The target is the H15 domain of Telomere repeat-binding factor 1 from Arabidopsis thaliana.

Target sequence: PNVRLDSLIMEAIATLKEPGGCNKTTIGAYIEDQYHAPPDFKRLLSTKLKYLTSCGKLVKVKRKYRIPN

Starting antibody Fv, with heavy (HC) and light (LC) chains each numbered sequentially: VH: QVQLVQSGAEVKKPGSSVKVSCKASGYIFDLYSIHWVRQAPGQGLEWMGEIFLLFGTTDYNQRFKGRVTITADESTSTAYMELSSLRSEDTAVYYCARFGRRTEKQSHIWGQGTLVTVSS VL: DIVMTQTPLSLSVTPGQPASISCRSSQSVVNSNGRNLLHWYLQKPGQSPQLLIYEASNRFSGVPDRFSGSGSGTDFTLKISRVEAEDVGVYYCMQSLQSPYTFGQGTKLEIK

This is the structural model for those sequences.
């Protein structure tokens, strides 16, 4: 459903380049700082991060998400 | 250049519905929200809701929830606002607007407005 | 809903003189990043509204520097240092902190 949110998450991680990946709060802050986000954005973000991790597009270690090698 | 061009004036009977279109040009349609704001004759501005095209969701002023539906057709870069169960107090000019992204404040654009008259 | 209250509701100003419009919100319009999500619009006769000031104090592109905004939290002011004939219309403040977005009642500016 929210294919564009997938792209924003990938953009955040790729742009910020934090060692070990980015946590949800950091990804969320990046997106909210750059884009006009809906009121339920934090819920949408949490759901999408779980999905991208379950399908292998992201790797989660502890609370950090990174793009796989 | 960035433009929002709305459909023409409408005269409607109470109890019917109206669907106003807002065609966008000059920018990447999906990157921005489209807002709908109305203004009854001689009155102030009232926000009705918006569609977050980038996120695929909508947000409505609860005073209109249940009667207002905001949609978009990405292939034609057109947003729509449909107001159902019309009453005489719904007589107003209806505007669509693109408020810029936070980093692109320079892109606030309003449509020319669409007069909807609901005659009793 | 956040209620936006403008004063005065009507102004009559001699050309070349300053004008000042107040906008007060029923609760803070500051977001988690410290930004005042309060904006000023002008609606000239027969036209759509146009943005003048965003986030309390930033002039929108093409807006003359005689327009300035100030304030924070709940109390905001729009000032016009020298009113010109083209400034006639209705001025609105608007908050975009939370849904529903809400406007002030409007301040009608006239030249006398």
């Amino acid at each position: 459903p929210n294919v564009r949110l997938d792209s924003l998450i990938m953009e955040a991680i790729a742009t910020l380049k934090e060692p070990g990946g980015c946590n949800k709060t950091t990804i969320g802050a990046y997106i909210e700082d750059q884009y006009h986000a809906p009121p339920d954005f934090k819920r949408l973000l949490s759901t999408k991060l779980k999905y991208l991790t379950s399908c292998g597009k992201l790797v989660k270690v502890k609370r950090k998400y990174r793009i796989p090698n | 250049q960035v433009q929002l061009v709305q459909s023409g004036a409408e005269v409607k009977k109470p109890g019917s519905s109206v669907k106003v279109s807002c065609k966008a040009s000059g920018y990447i349609f999906d990157l921005y929200s489209i807002h709908w704001v109305r203004q009854a004759p001689g009155q102030g501005l009232e926000w009705m809701g918006e569609i977050f095209l980038l996120f695929g969701t909508t947000d409505y002023n609860q005073r209109f929830k249940g009667r207002v539906t905001i949609t978009a057709d990405e292939s034609t870069s057109t947003a729509y606002m449909e107001l159902s169960s019309l009453r005489s107090e719904d007589t107003a000019v209806y505007y669509c607007a693109r408020f810029g992204r936070r980093t692109e404040k320079q892109s606030h654009i309003w449509g020319q407005g669409t007069l909807v008259t609901v005659s009793s | 809903d956040i209620v936006m209250t403008q004063t005065p509701l009507s102004l009559s100003v001699t050309p070349g003189q300053p004008a000042s419009i107040s906008c007060r919100s029923s609760q803070s319009v500051v977001n988690s990043n410290g930004r005042n999500l309060l904006h000023w619009y002008l609606q000239k006769p027969g036209q759509s509204p146009q943005l003048l000031i965003y986030e309390a104090s930033n002039r929108f592109s093409g807006v003359p520097d005689r327009f300035s905004g100030s304030g924070s939290g709940t109390d905001f002011t729009l000032k016009i240092s020298r009113v010109e004939a083209e400034d006639v219309g209705v001025y609105y403040c608007m908050q975009s902190l939370q849904s529903p977005y809400t406007f002030g009642q409007g301040t009608k500016l006239e030249i006398k």

All structures and binding changes described here come from computation rather than experiment.

The first candidate combines HC I28N, L31F and F52W, and is predicted to bind far worse than the starting design. Originally, HC Phe52 lies against the target loop from His36 to Pro39, while HC Ile28 and Leu31 make no lasting contact. The mutant cannot be placed reliably on the target, so contacts cannot explain the loss.

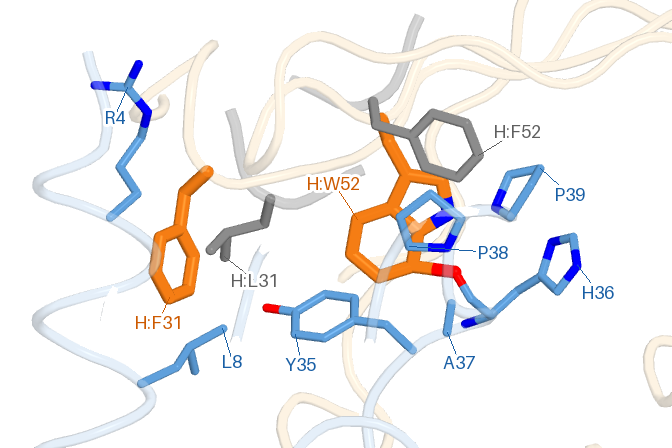
HC F52W and L31F near target Tyr35 to Pro39, with old side chains in gray, new ones in orange and target residues in blue. In every panel, a dashed line is a polar contact in that particular model; only those that persist from model to model count as bonds in the text.

Applied to the starting design, HC F29S, F52W and T57S give a predicted gain and become the running best. HC Trp52 keeps the loop contacts and adds a hydrogen bond to the backbone of target His36, which an indole NH can donate and a phenyl ring cannot. HC Ser57 stays against target Pro38 and bonds to Asp40, while HC Ser29 meets target Val3. The pose also shifts, letting HC Asp30 bond to the target backbone at Val3 and Leu5. These bonds plausibly help, although no single mutation can take the credit.

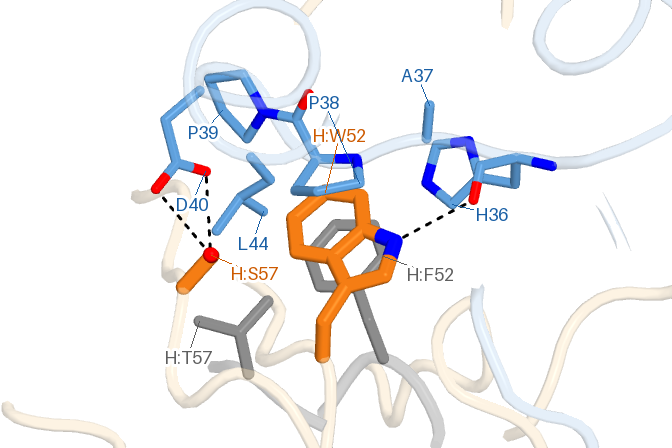
HC F52W and T57S beside target His36 to Asp40 and Leu44.

HC D30W, H35L and R102Y bring a predicted loss. HC Trp30 spreads over target Asn2, Arg4, Leu5 and Leu8, but the pose moves and the aspartate's bonds to Val3 and Leu5 disappear. HC Tyr102 bonds to the target backbone at Gln34, where arginine reached Asp33, and HC Leu35 gives up a faint contact with target His36. The added bulk may not repay the disturbed hydrogen bonds.

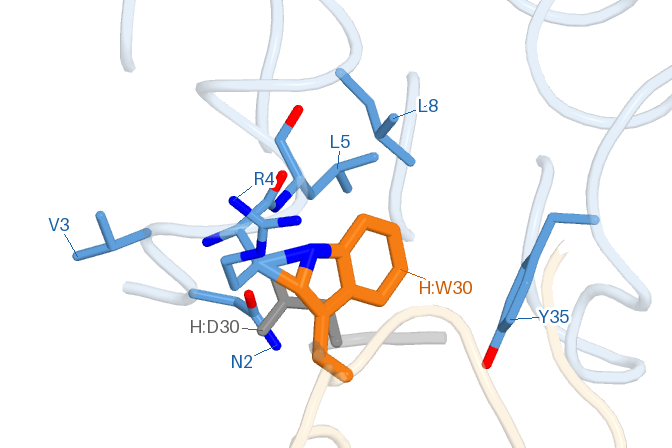
HC D30W among target Asn2 to Leu5, Leu8 and Tyr35.

With HC I28T, W52Y and L54Y, the candidate is predicted to bind far worse, and no dependable pose emerges. In the running best, HC Ile28 only grazes the target and HC Leu54 has no stable contact, so removing the well-packed HC Trp52 is the likeliest cause.

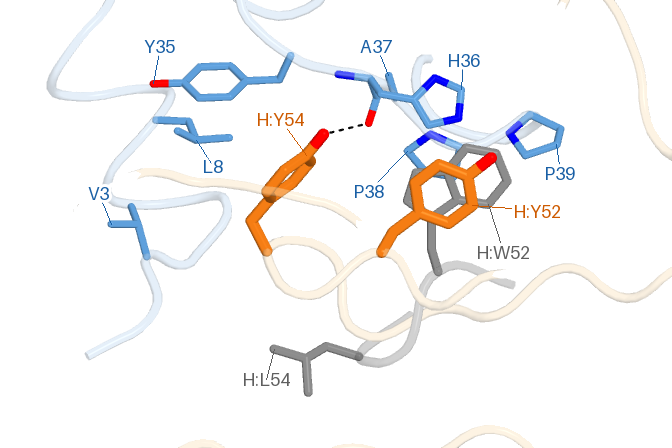
HC W52Y and L54Y with target Val3, Leu8 and Tyr35 to Pro39.

The combination of HC L31F, HC E104F and LC S96D is predicted to bind better, and all three are carried forward. HC Leu31 touched target Leu8 and Tyr35; phenylalanine keeps these and also reaches Leu5, Ile31, Ala37 and Phe41. A broad aromatic ring suits this hydrophobic patch and probably drives the gain, since neither HC Phe104 nor LC Asp96 holds a contact in this model. Nearby, HC Arg101 gains a hydrogen bond to target His36.

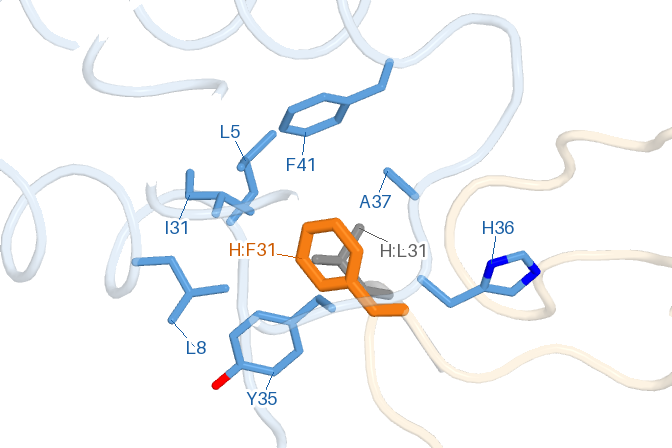
HC L31F with target Leu5, Leu8, Ile31, Tyr35, Ala37 and Phe41.

A predicted loss follows HC Y32L, HC K105I and LC R35Y. Neither heavy-chain position engages the target before or after. LC Arg35, however, forms a salt bridge with target Asp33, which tyrosine replaces with a hydrogen bond. Losing the positive charge opposite this acidic residue may account for the result.

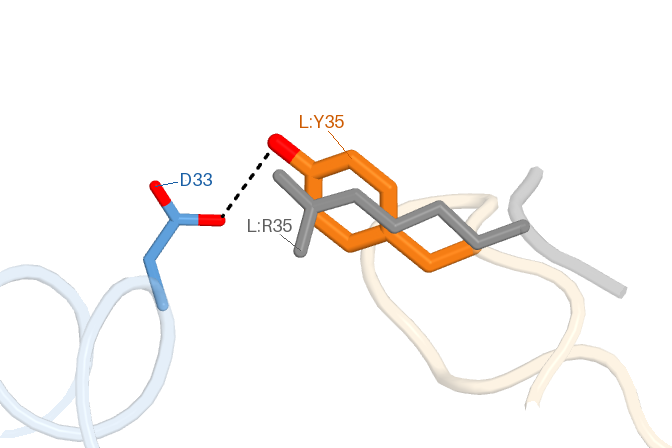
LC R35Y beside target Asp33.

The candidate carrying HC I28N and K105I is predicted to bind worse. HC Asn28 merely brushes the target's N-terminus, and HC position 105 stays out of contact. The cost may be indirect, as HC Phe31 loses its packing against target Leu5 and Ala37.

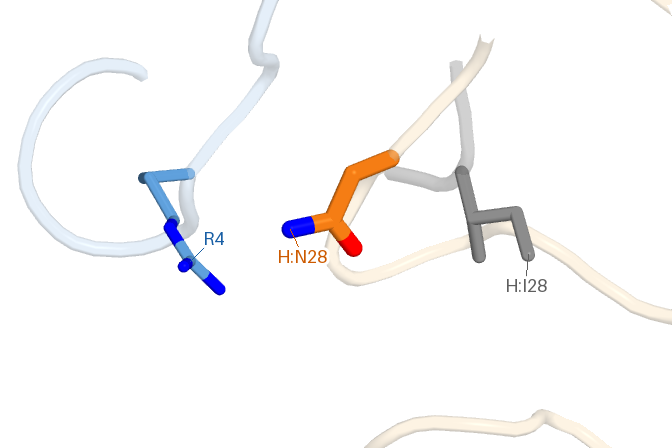
HC I28N near target Arg4.

HC W52L and F55L produce a large predicted loss. In the running best, HC Trp52 covers target His36 to Pro39, and HC Phe55 rests on target Leu5, Pro38 and Leu44. The mutant has no reliable pose, but the result suggests that hydrophobicity alone is insufficient: leucine offers neither a flat face for proline to lie against nor a side-chain hydrogen bond donor.

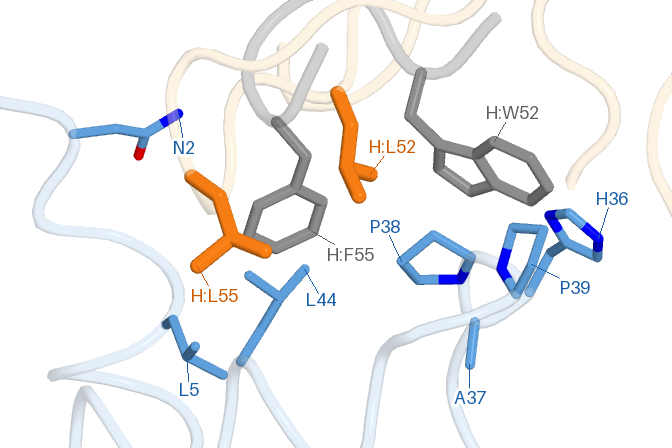
HC W52L and F55L with target Leu5, His36 to Pro39 and Leu44.

Pairing HC Y32L with L54G yields a predicted gain and a new running best. Neither position contacts the target steadily, before or after, so direct contacts do not explain it. Elsewhere, HC Tyr27 now meets target Pro1 and HC Arg102 meets target Tyr35. Smaller side chains may let the binding loops settle differently.

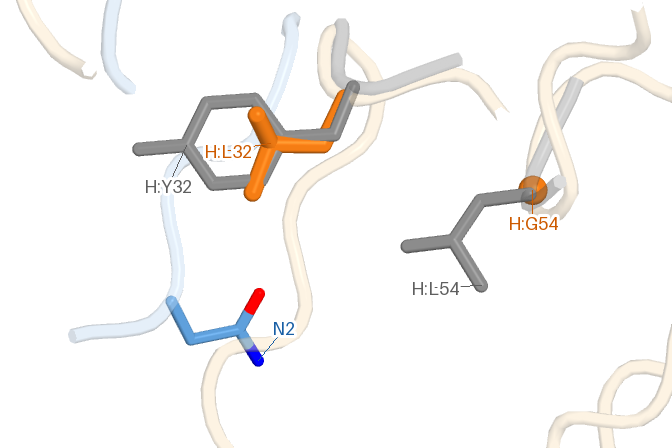
HC L54G and Y32L, shown with target Asn2.

HC I28T and F55Y together are predicted to bind far worse. HC Thr28 gains a hydrogen bond to target Asn2, but HC Tyr55 loses target Leu5, while HC Ser57 and Asp59 come away from target Pro38 and Pro39. The added hydroxyl may fit poorly on this nonpolar surface and displace its neighbours.

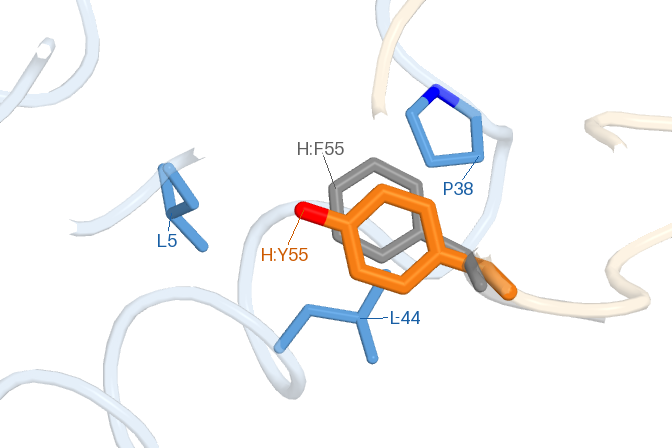
HC F55Y beside target Leu5, Pro38 and Leu44.

For HC I28T, HC W52F and LC V30L, the result is a large predicted loss. HC Phe52 still covers target His36 to Pro38, but lacks the bond to the His36 backbone and the reach to Pro39. HC Thr28 again bonds to target Asn2, and LC position 30 remains out of contact. The pattern points to the value of the indole, though HC I28T could share the blame.

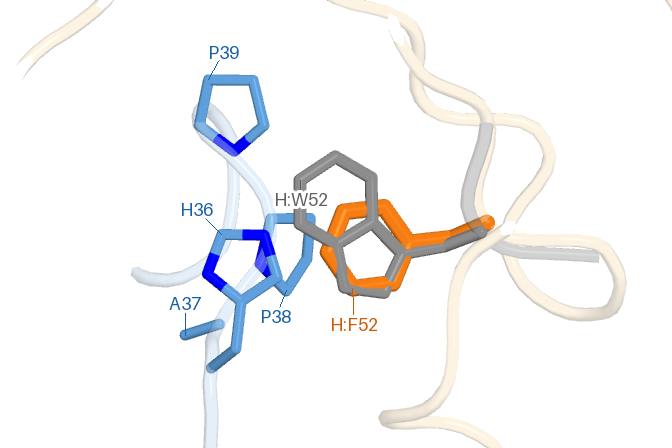
HC W52F alongside target His36 to Pro39.

HC Y27F, R101H and R102S leave predicted binding essentially unchanged, and the running best stands. HC Phe27 retains target Pro1, HC His101 retains target His36, and HC Ser102 keeps target Gln34 while releasing Tyr35. These contacts seem to tolerate different side chains, without a strict need for either arginine.

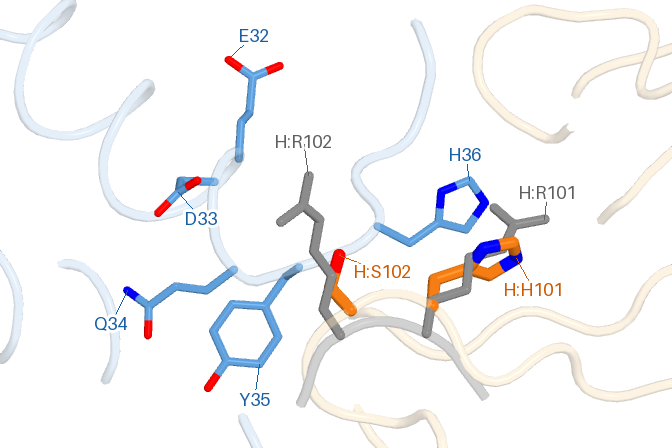
HC R102S and R101H near target Glu32 to His36.

A candidate with HC F31T, HC W52L and LC N33R is predicted to bind far worse. Small, polar HC Thr31 leaves the hydrophobic patch, and HC Leu52 touches only target His36 and Pro38, without the backbone bond. LC Arg33 lies against target Asp33 but loses the asparagine's hydrogen bond. The pose shifts and HC Asp30 loses its hold on target Val3 to Leu5, as might follow from removing both aromatic anchors.

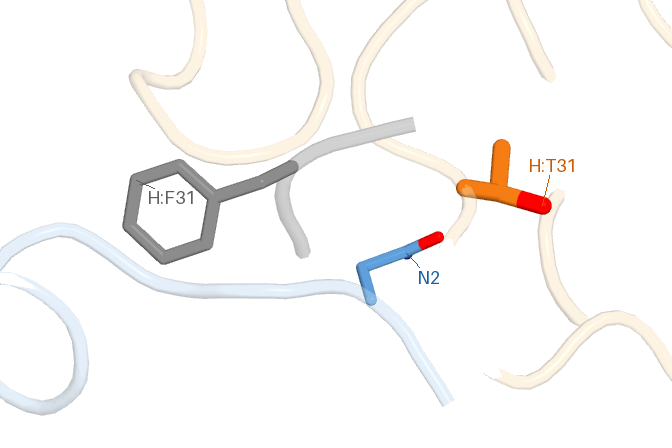
HC F31T near target Asn2, with the old binder laid onto the new pose.

Combining HC F31L and F55Y causes a large predicted loss. HC Leu31 reaches only target Leu8 and Tyr35, and HC Tyr55 keeps only target Leu44. New contacts from HC Tyr27 and Ile28 to the target's N-terminus apparently cannot make up for the thinner hydrophobic packing.

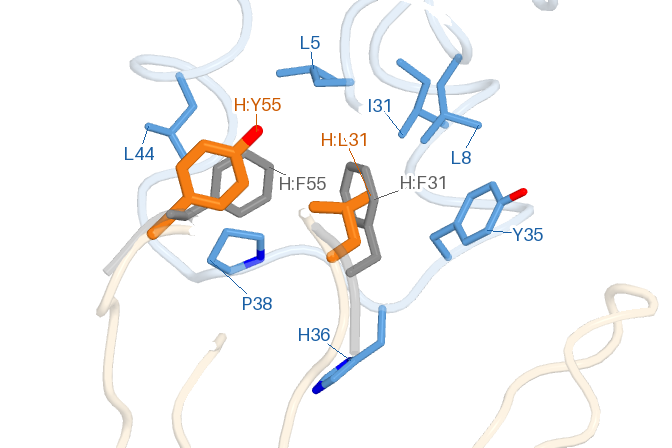
HC F31L and F55Y with target Leu5, Leu8, Ile31, Tyr35, Pro38 and Leu44.

With HC F31L, W52Q and R101N, the antibody is predicted to bind far worse and has no trustworthy pose. The replaced residues covered the target's hydrophobic patch and its His36 loop. Glutamine can donate a hydrogen bond, but presumably cannot reproduce the broad packing of tryptophan.

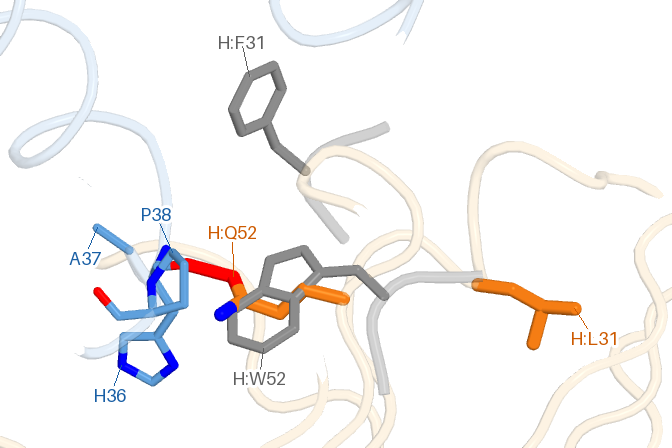
HC F31L and W52Q near target His36 to Pro38, with the old binder superimposed on the new pose.

HC F31L, W52Y and F55G lead to a large predicted loss. The model settles on no clear complex, so the new contacts are unknown. Shrinking all three aromatic residues probably strips away much of the packing around target Leu5 and Pro38.

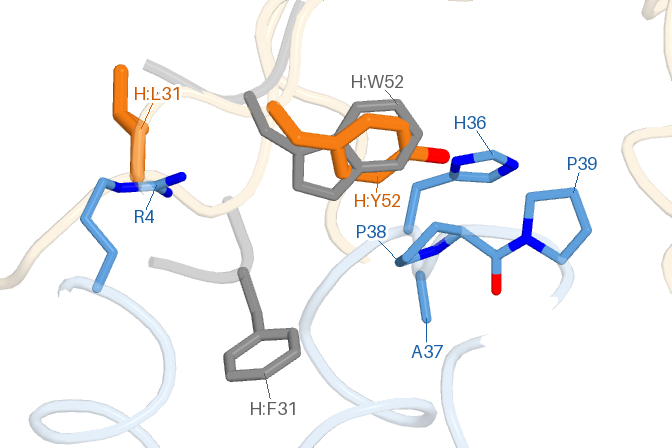
HC F31L and W52Y near target Arg4 and His36 to Pro39, with the old binder overlaid on the new pose.

The pair HC I28Y and S57G is predicted to bind far worse. HC Ser57 touched target Pro38 and bonded to Asp40, whereas glycine, lacking a side chain, only skims Pro39. HC Tyr28 bonds through its backbone to target Asn2, while HC Asp30 rearranges and loses its packing on target Arg4. Either disturbance could contribute.

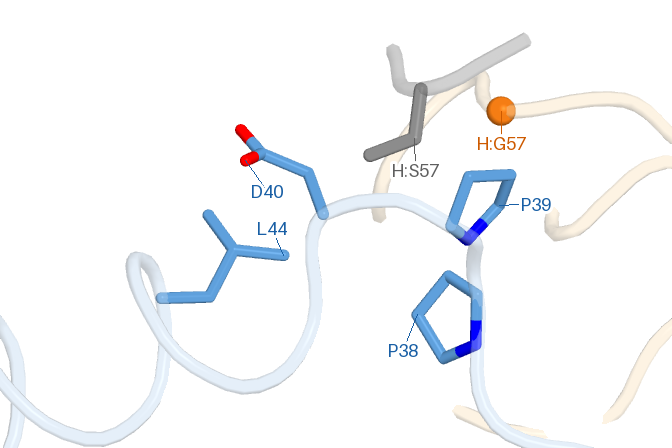
HC S57G beside target Pro38, Pro39, Asp40 and Leu44.

The best design overall is the one completed by HC Y32L and L54G. It also carries HC F29S, L31F, F52W, T57S and E104F, along with LC S96D. It is predicted to bind far better than the starting design, and its interface is modelled with confidence.

Final sequence: VH: QVQLVQSGAEVKKPGSSVKVSCKASGYISDFLSIHWVRQAPGQGLEWMGEIWLGFGSTDYNQRFKGRVTITADESTSTAYMELSSLRSEDTAVYYCARFGRRTFKQSHIWGQGTLVTVSS VL: DIVMTQTPLSLSVTPGQPASISCRSSQSVVNSNGRNLLHWYLQKPGQSPQLLIYEASNRFSGVPDRFSGSGSGTDFTLKISRVEAEDVGVYYCMQDLQSPYTFGQGTKLEIK

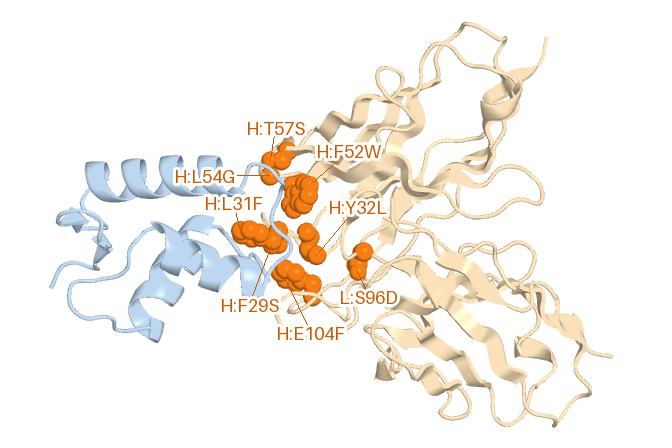
The final complex, with the target in pale blue, the binder in pale orange and side chains that differ from the start as orange spheres.

The predictions favor an aromatic core of three residues. Phenylalanine at HC 31 fills the hydrophobic patch formed by target Leu5, Leu8, Ile31, Tyr35, Ala37 and Phe41. Tryptophan at HC 52 covers target His36 to Pro39 and bonds to that loop's backbone. Phenylalanine at HC 55 spans target Leu5, Pro38 and Leu44.

Around this core, they favor well-placed polar groups: HC Ser29 and Asp30 along the target's N-terminal backbone, HC Glu50 at target His36, HC Ser57 at target Asp40, and LC Asn33 at target Asp33, probably with arginine kept at LC 35. HC Thr103 and Phe104 add packing on target Tyr35 in the final model, while HC positions 27, 101 and 102 appear more permissive.

The changes to avoid are shrinking the core aromatics, adding a hydroxyl at HC 55, and replacing HC Asp30 with a bulky ring or HC Ser57 with glycine. No candidate that alters HC Ile28 gives a predicted gain, even when it adds a hydrogen bond. Because every candidate changes several residues, these preferences are inferences from combinations, most strongly supported at HC 31, 52 and 55.